A binder for this site has to solve a mixed chemical problem. The target offers greasy side chains on its strands, which reward close, water-excluding contact, but charged and polar groups sit among them and lose out if they are buried without a partner. Exposed backbone adds hydrogen-bonding groups that also need satisfying. A good surface here must be oily in some places, polar in others, and shaped to fit both.

The target is a sulfate permease-related transporter protein (MFS superfamily) from Gynuella sunshinyii, possibly one domain of it. The binder is an antibody Fv, made of a VH and a VL chain. Nobody has made or tested any of these binders; the structures and the binding effects alike are computed predictions.

Target: MGNTFNVPCPEMMGINNVDEIKNLLTEAIDSHSDIALQLASVNKIDTTAVQLLIALKQKLESQNNRLILSEPSEQVLKVVKLLGVNTLLGLVD

Starting design: VH: QVQLQQPGTELVNPGASLKMSCKTSGYTFTSYFIHWVKQTPGQGLEWIGAIYPGSGSTSYSQKFKGKATLTTDTSSSTAYMQLSSLTSEDSAVYYCARSYNPGLDYWGQGTSVTVSS VL: QIVLTQSPSSLAVSVGEKVTLSCKSSQSLLIKAIKKSLLAWYQQKSGRSPKLLLHWASKRASGVPDRFTGSGSGTDFTLTISSVKAEDLAVYYCQQSLYNPWTFGGGTKLEIK

Residues are numbered sequentially along each chain, not by an antibody scheme. The parent is the best design so far, and every trial is compared with it.

## Trial 1: VH Tyr32Trp with VL Tyr99His

Q: VH Tyr32, in CDR-H1, packs against target Glu71. VL Tyr99, in CDR-L3, lies on target Asn3 and Phe5. What happens when the first becomes tryptophan and the second histidine?

A: The double change is far inferior by the score, so the parent stays. The model finds no reliable placement for either new side chain, which leaves no contacts to compare. Because the two changes came together, the loss can't be assigned to one of them.

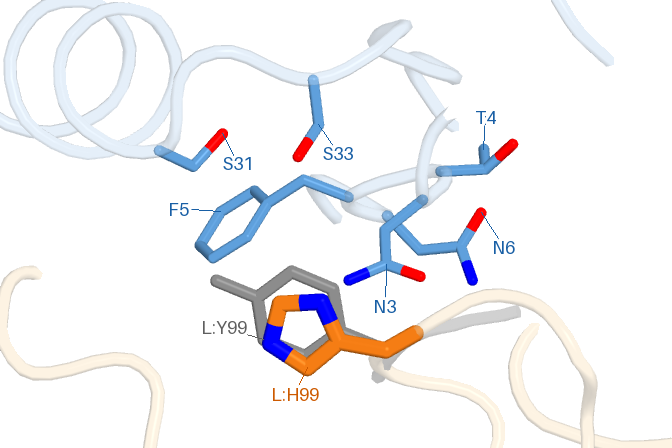
VL Tyr99His, with the old side chain in gray, the new one in orange and target residues, including Asn3 and Phe5, in blue. In every panel, a dashed line is a polar contact in that particular model; a bond that most other predictions lack is treated as absent in the text.

## Trial 2: VH Ser57Asp

Q: VH Ser57, in CDR-H2, only grazes target Arg66 and Ile68. What does an aspartate do there?

A: It is expected to be a much stronger binder, and it becomes the new parent. Asp57 packs against Arg66 and Ile68 and forms a salt bridge with Arg66. The likely reason is charge: an acid faces a base that serine could not pair with. Nearby, VH Phe33 gains Ala36, while Tyr100 and Asn101 gain Ala40. In exchange, VH Ser99 loses its hydrogen bond to Glu71 and Asn101 leaves Gln38.

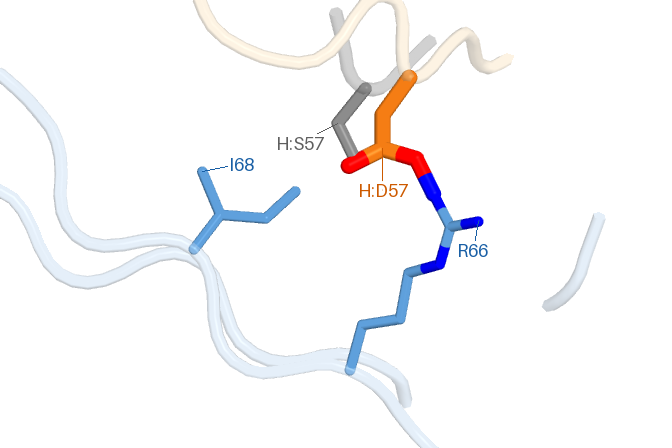
VH Ser57Asp beside target Arg66 and Ile68.

## Trial 3: VL Ile31Val

Q: VL Ile31, in CDR-L1, packs on target Val7. Valine is also greasy, but slightly smaller. How does it compare?

A: It is far less likely to bind, by the model, and the parent is kept. The new side chain has no dependable modelled position. Valine's smaller size may leave Val7 less well covered, but the contacts don't explain why so small a change should cost so much.

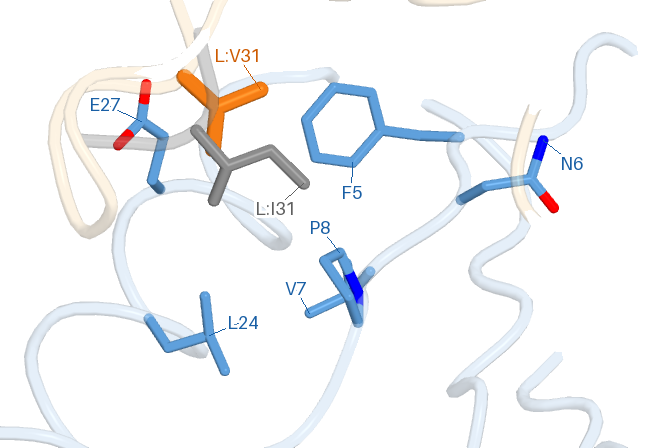
VL Ile31Val, with target residues including Phe5, Val7 and Pro8.

## Trial 4: VH Tyr52Phe

Q: VH Tyr52, in CDR-H2, packs on target Ile68 and Ser70, and its side chain hydrogen-bonds to the backbone of Leu69. Phenylalanine keeps the ring and drops the hydroxyl. What follows?

A: The change underperforms badly in silico, and the parent stands. No trustworthy pose emerges for Phe52. The likely reason is polarity: phenylalanine cannot make the side-chain hydrogen bond to Leu69.

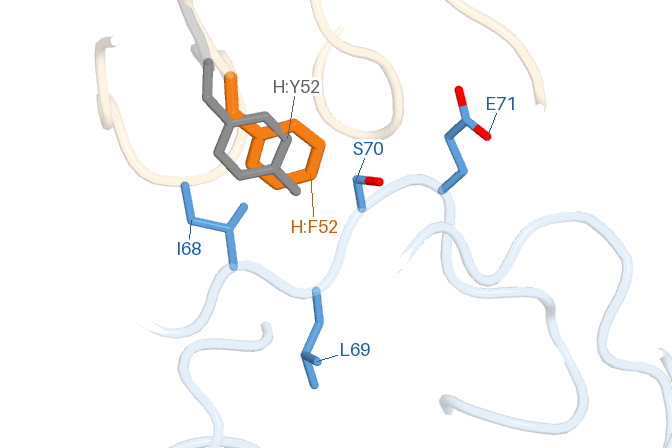
VH Tyr52Phe near target Ile68, Leu69 and Ser70.

## Trial 5: VL Tyr99Phe

Q: In the current parent, VL Tyr99 packs on target Phe5 and Ser31. What if it loses only its hydroxyl?

A: This is expected to hurt binding severely, so the parent is unchanged. Phe99 still packs on Phe5 and Ser31. The differences lie elsewhere: VH Asn101 leaves Ala40, VH Pro102 leaves Gln38 and VL Ile31 leaves Val7. The missing hydroxyl is the only chemical difference, yet no hydrogen bond from it to the target was seen, so its role remains unexplained.

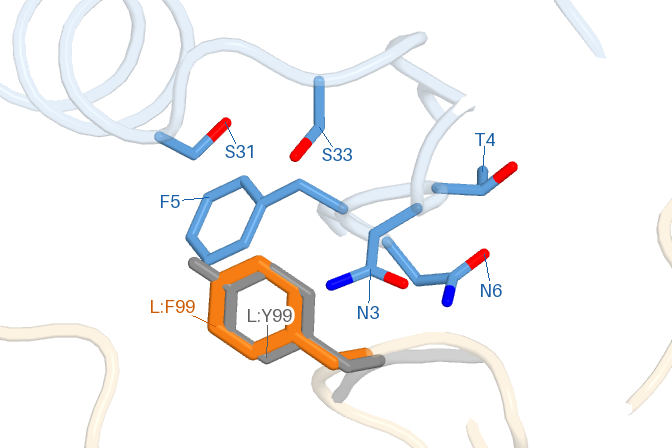
VL Tyr99Phe, with target residues including Phe5 and Ser31.

## Trial 6: VH Pro102His

Q: VH Pro102, in CDR-H3, packs on target Pro8 and Gln38. Histidine brings a polar aromatic ring. Does the balance shift?

A: Hardly: the two designs are level by the score, and the parent is retained. His102 packs on Asn6, Pro8 and Gln38 and adds a hydrogen bond to Gln38. VH Tyr100 also picks up Glu71, but VH Phe33 gives up Ala36. The new polar contact may simply be offset by that lost greasy one.

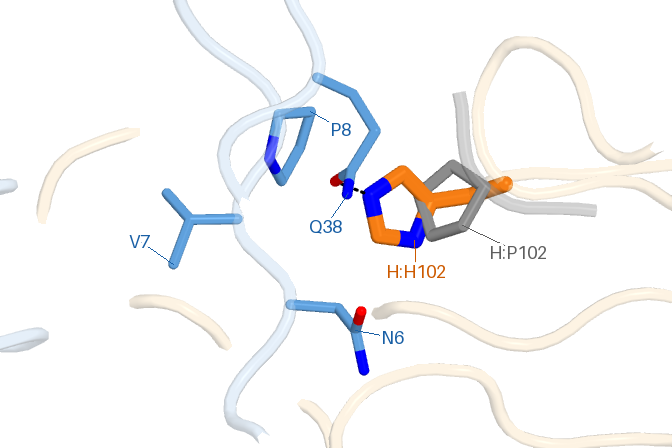
VH Pro102His, with target residues including Asn6, Pro8 and Gln38.

## Trial 7: VH Ser31Tyr

Q: VH Ser31, in CDR-H1, meets the target through a backbone-to-backbone hydrogen bond with Glu71. What does a large aromatic side chain do here?

A: It outperforms the parent in silico by a plain margin and replaces it. Tyr31 keeps the backbone bond and packs on Pro72, Leu77, Leu91, Val92 and Asp93. VH Thr30 now hydrogen-bonds to the backbone of Val92, and VH Ser99 again bonds to Glu71. Size is the likely reason: tyrosine covers a largely greasy patch that serine was too short to reach.

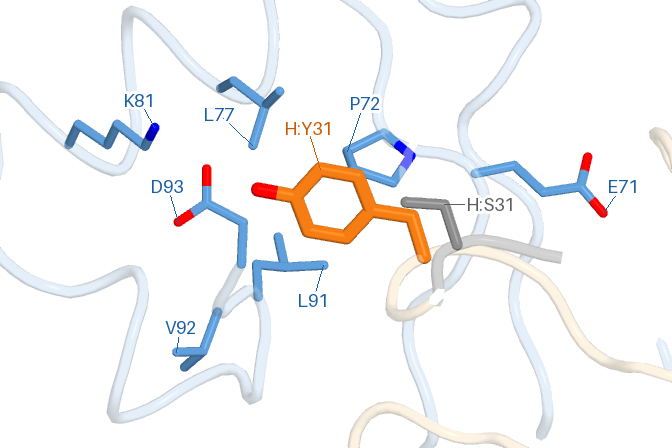
VH Ser31Tyr, with target residues including Pro72, Leu77, Leu91 and Val92.

## Trial 8: VH Asp57Ser

Q: VH Asp57 packs on target Arg66 and Ile68 and holds a salt bridge with Arg66. What if serine returns, now that Tyr31 is in place?

A: The reversal is expected to be a weaker binder, and Asp57 stays in the parent. Ser57 still hydrogen-bonds to Arg66, but the salt bridge is gone. VL Tyr99 gains Asn3, evidently without making up the difference. The likely reason is again charge, since serine has none to offer the arginine.

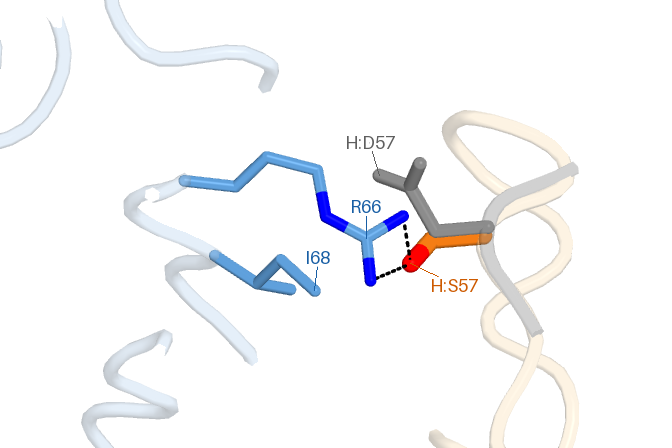
VH Asp57Ser beside target Arg66 and Ile68.

## Trial 9: VL Tyr99Glu

Q: VL Tyr99 packs on target Phe5 and Ser31. How does a negatively charged side chain fare in its place?

A: It is inferior by the score, and by a wide margin; the parent holds. The model cannot settle Glu99 into a believable position. A charge is probably a poor replacement for an aromatic ring resting on Phe5.

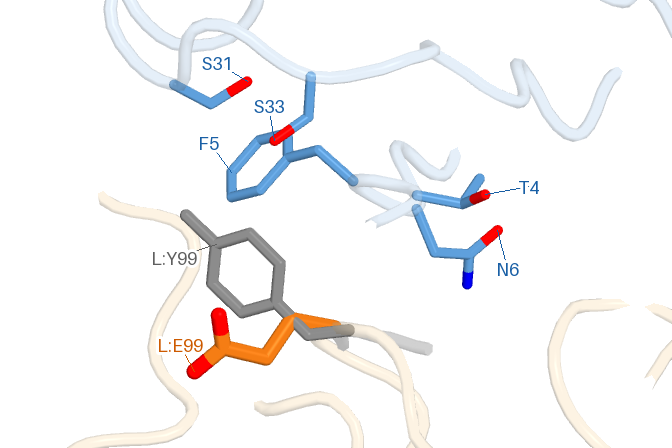
VL Tyr99Glu, with target residues including Phe5 and Ser31.

## Trial 10: VL Asn100Val

Q: VL Asn100, in CDR-L3, shares a backbone-to-backbone hydrogen bond with target Thr4, packs on it, and makes further hydrogen bonds to Thr4 and Asn6. What if the side chain becomes greasy?

A: The prediction barely moves; the score is about even, and the parent is not replaced. Val100 keeps the backbone bond and the packing on Thr4 but loses the further bonds. VL Leu38 gains Asn6, while VH Ser99 loses its bond to Glu71 and VL Leu98 loses one of its backbone bonds to Asn6. The retained backbone contact may be what matters most at this position.

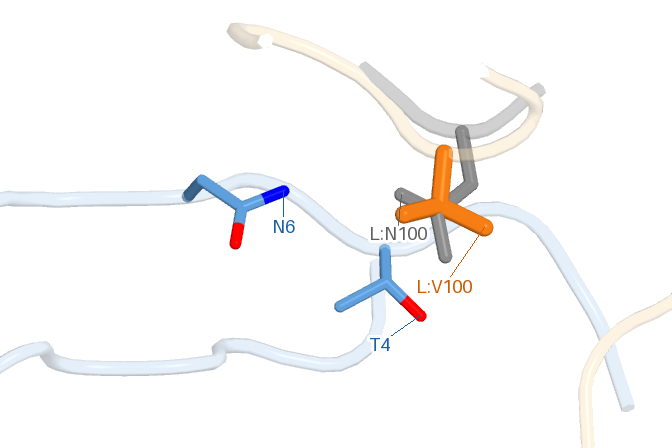
VL Asn100Val beside target Thr4 and Asn6.

## Trial 11: VH Tyr52Pro

Q: VH Tyr52 still packs on target Ile68 and Ser70 and hydrogen-bonds to the backbone of Leu69. What does proline do instead?

A: It is expected to be a far weaker binder, so Tyr52 remains. Pro52 touches only Ile68, and VH Tyr31 also loses Leu91, Val92 and Asp93. Proline has neither the aromatic ring nor the hydroxyl, which likely accounts for the lost local contacts.

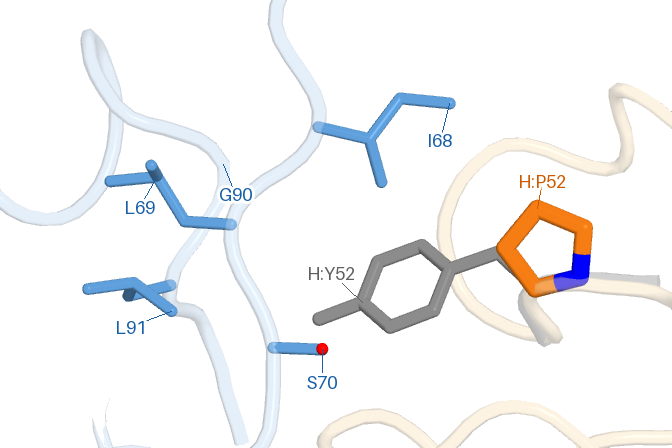
VH Tyr52Pro, with target residues including Ile68, Leu69 and Ser70.

## Trial 12: VL Leu98Glu

Q: VL Leu98, in CDR-L3, packs on target Phe5, while its backbone hydrogen-bonds to Asn6. What if its side chain carries a negative charge?

A: The model rates this much less likely to bind, and the parent carries on. No pose is firm enough to read contacts from. The likely trouble is a charged group where a greasy one had covered Phe5.

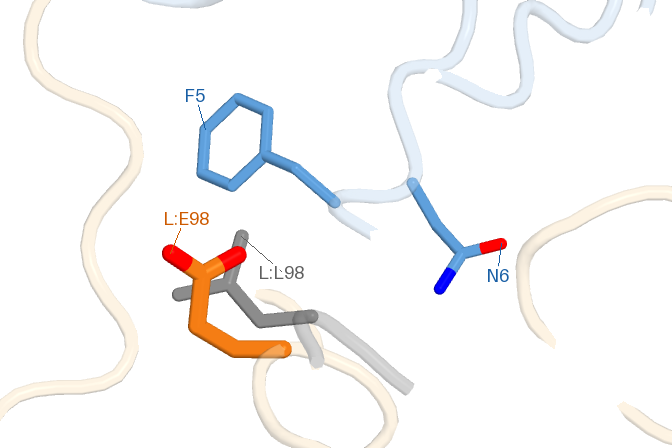
VL Leu98Glu, laid onto the parent's pose, near target Phe5 and Asn6.

## Trial 13: VH Thr28Leu with VH Tyr31Met

Q: VH Thr28, in CDR-H1, just brushes target Asp93. VH Tyr31 has its backbone bond to Glu71 and packs on Pro72, Leu77, Leu91, Val92 and Asp93. What if leucine and methionine take their places?

A: The pair is expected to hurt, plainly though not drastically, and the parent stays. Leu28 does no more than Thr28 did. Met31 keeps the backbone bond and most of the packing but loses Leu77, and VH Pro102 leaves Pro8. Methionine's lack of an aromatic ring may contribute, but the pairing prevents a firm verdict on either change.

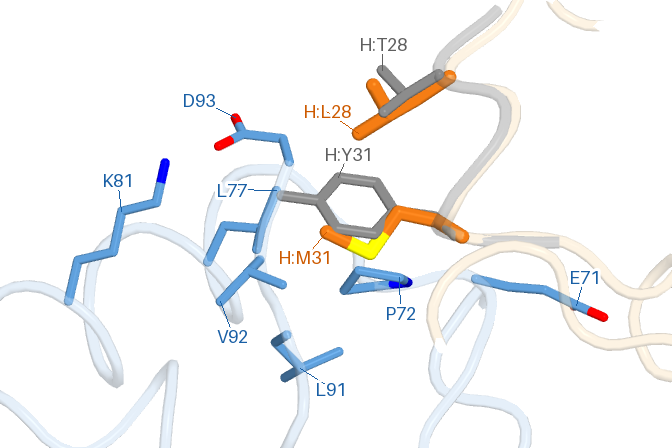
VH Thr28Leu and Tyr31Met, with target residues including Leu77, Leu91, Val92 and Asp93.

## Trial 14: VL Tyr99Ala

Q: VL Tyr99 packs on target Phe5 and Ser31. What if almost all of its side chain is removed?

A: This change is far inferior by the score, leaving the parent in place. Ala99 has no modelled placement worth trusting. Its small size is the likely problem, because alanine cannot cover Phe5 as tyrosine does.

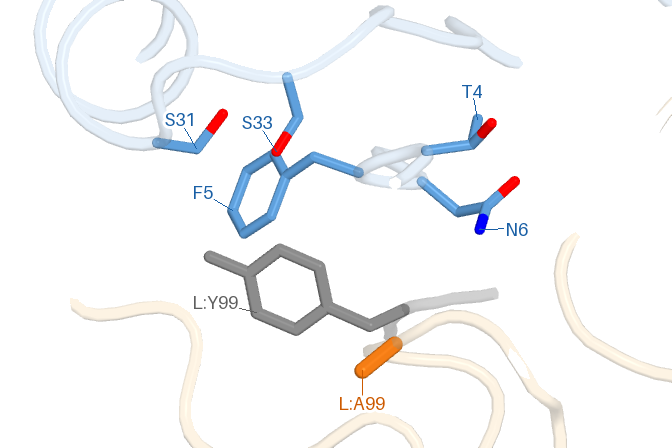
VL Tyr99Ala, laid onto the parent's pose, with target residues including Phe5 and Ser31.

## Trial 15: VH Asn101Tyr with VL Ala33Thr

Q: VH Asn101, in CDR-H3, packs on target Ala40, hydrogen-bonds to Ser41 and bonds through its backbone to Glu71. VL Ala33, in CDR-L1, packs on Asn23 and Leu24, with a backbone bond to Glu27. How do tyrosine and threonine compare?

A: Together they underperform the parent by a wide margin in silico, so neither is adopted. Tyr101 keeps the Glu71 bond but trades Ala40 and Ser41 for Asn6, Pro8 and Gln38, with a hydrogen bond to the backbone of Asn6. Thr33 keeps its contacts and adds a bond to Glu27. VH Pro102 and VL Leu38 both leave Pro8. The bulkier Tyr101 may crowd them out, though the trial does not separate the two changes.

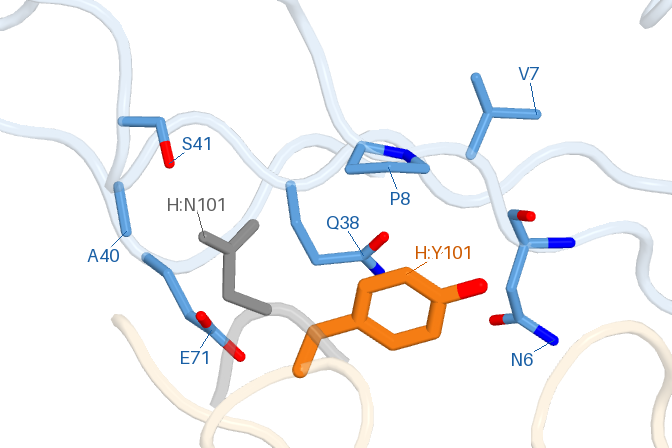
VH Asn101Tyr, with target residues including Asn6, Pro8, Gln38, Ala40 and Ser41.

## Trial 16: VH Phe33Val with VL Lys32Arg

Q: VH Phe33, in CDR-H1, packs on target Ala36, Ile68 and Ser70. VL Lys32, in CDR-L1, bonds through its backbone to Glu27. What do valine and arginine do?

A: The double change is expected to be a weaker binder, and the parent survives. Val33 merely skims Ser70, and Arg32 has no lasting contact with the target. VH Tyr31 gains a hydrogen bond to Asp93 but leaves Leu91 and Val92. Valine is probably too small to fill the space of phenylalanine, but the share owed to each change is unknown.

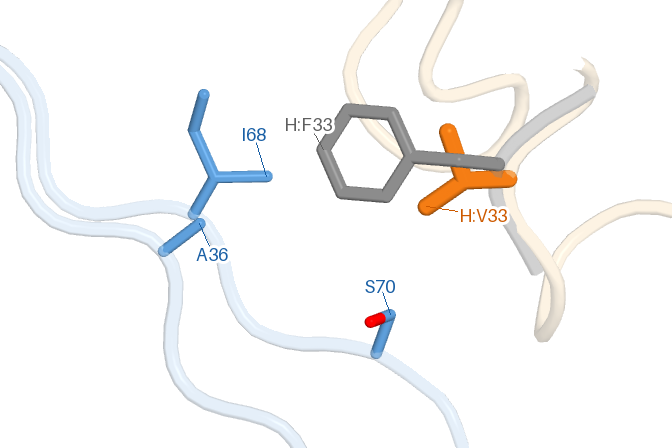
VH Phe33Val near target Ala36, Ile68 and Ser70.

## Trial 17: VH Ser55Thr with VL Ser97His

Q: VH Ser55, in CDR-H2, has no lasting contact with the target. VL Ser97, in CDR-L3, bonds through its backbone to Asn6. What do threonine and histidine bring?

A: The pair is superior by the score, by a plain margin, and becomes the parent. Thr55 packs on Gly90, perhaps because its extra methyl group gives it more reach. His97 comes only loosely near Asn6, without the earlier backbone bond. VL Ile31 gains Phe5, while VH Ser99 loses Glu71 and VH Pro102 loses Pro8. The contacts are mixed, and neither change can claim the gain alone.

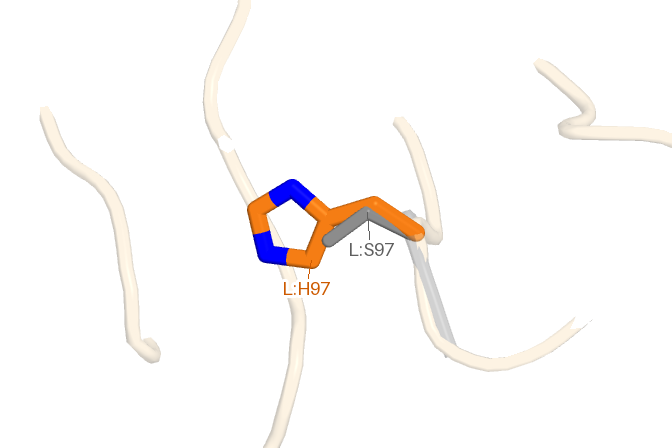
VL Ser97His, with no target residue close enough to be drawn.

## The best design and what the target wants

The best design overall is the parent as it stands after trial 17. It carries VH Ser31Tyr, Ser55Thr and Ser57Asp and VL Ser97His, and it is expected to be a far stronger binder than the starting design.

Final design: VH: QVQLQQPGTELVNPGASLKMSCKTSGYTFTYYFIHWVKQTPGQGLEWIGAIYPGTGDTSYSQKFKGKATLTTDTSSSTAYMQLSSLTSEDSAVYYCARSYNPGLDYWGQGTSVTVSS VL: QIVLTQSPSSLAVSVGEKVTLSCKSSQSLLIKAIKKSLLAWYQQKSGRSPKLLLHWASKRASGVPDRFTGSGSGTDFTLTISSVKAEDLAVYYCQQHLYNPWTFGGGTKLEIK

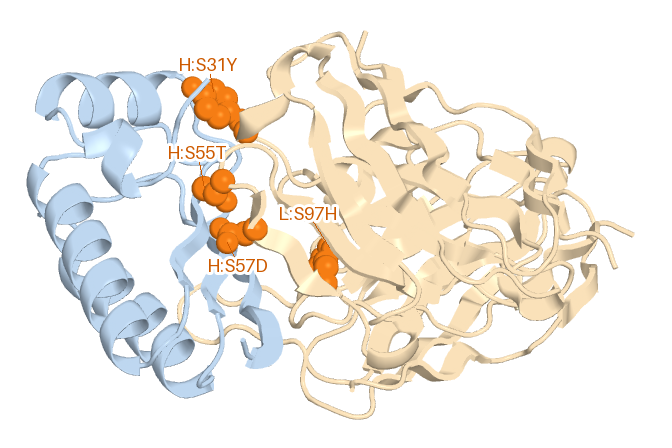
The whole final complex, with the target in pale blue, the binder in pale orange and the side chains that differ from the start as orange spheres.

What does this target want from a binder? The predictions favor an acid at VH 57, facing Arg66: aspartate helps when introduced, and serine hurts when restored. They favor tyrosine at VH 52, where both phenylalanine and proline fare far worse, consistent with a need for both ring and hydroxyl over Ile68, Leu69 and Ser70. At VH 31, a large aromatic suits the patch from Pro72 to Asp93 better than serine; methionine looks weaker, but was tried only alongside another change.

On the VL side, tyrosine at 99 is the clear preference. Phenylalanine, glutamate and alanine each fail badly in silico, although the phenylalanine result shows that packing on Phe5 isn't the whole story. Leucine at 98 and isoleucine at 31 also look important: keep them greasy, and don't assume that even valine can stand in for isoleucine.

Other positions allow more freedom or less certainty. VH 102 accepts proline or histidine, and VL 100 accepts asparagine or valine, with little predicted difference. Keeping VH Phe33 and Asn101 is sensible, but their replacements were tested only in pairs, as were the favorable changes at VH 55 and VL 97.

Above all, the predictions advise against placing a negative charge over Phe5, trimming the side chains that cover greasy patches, or giving up the charge pairing with Arg66.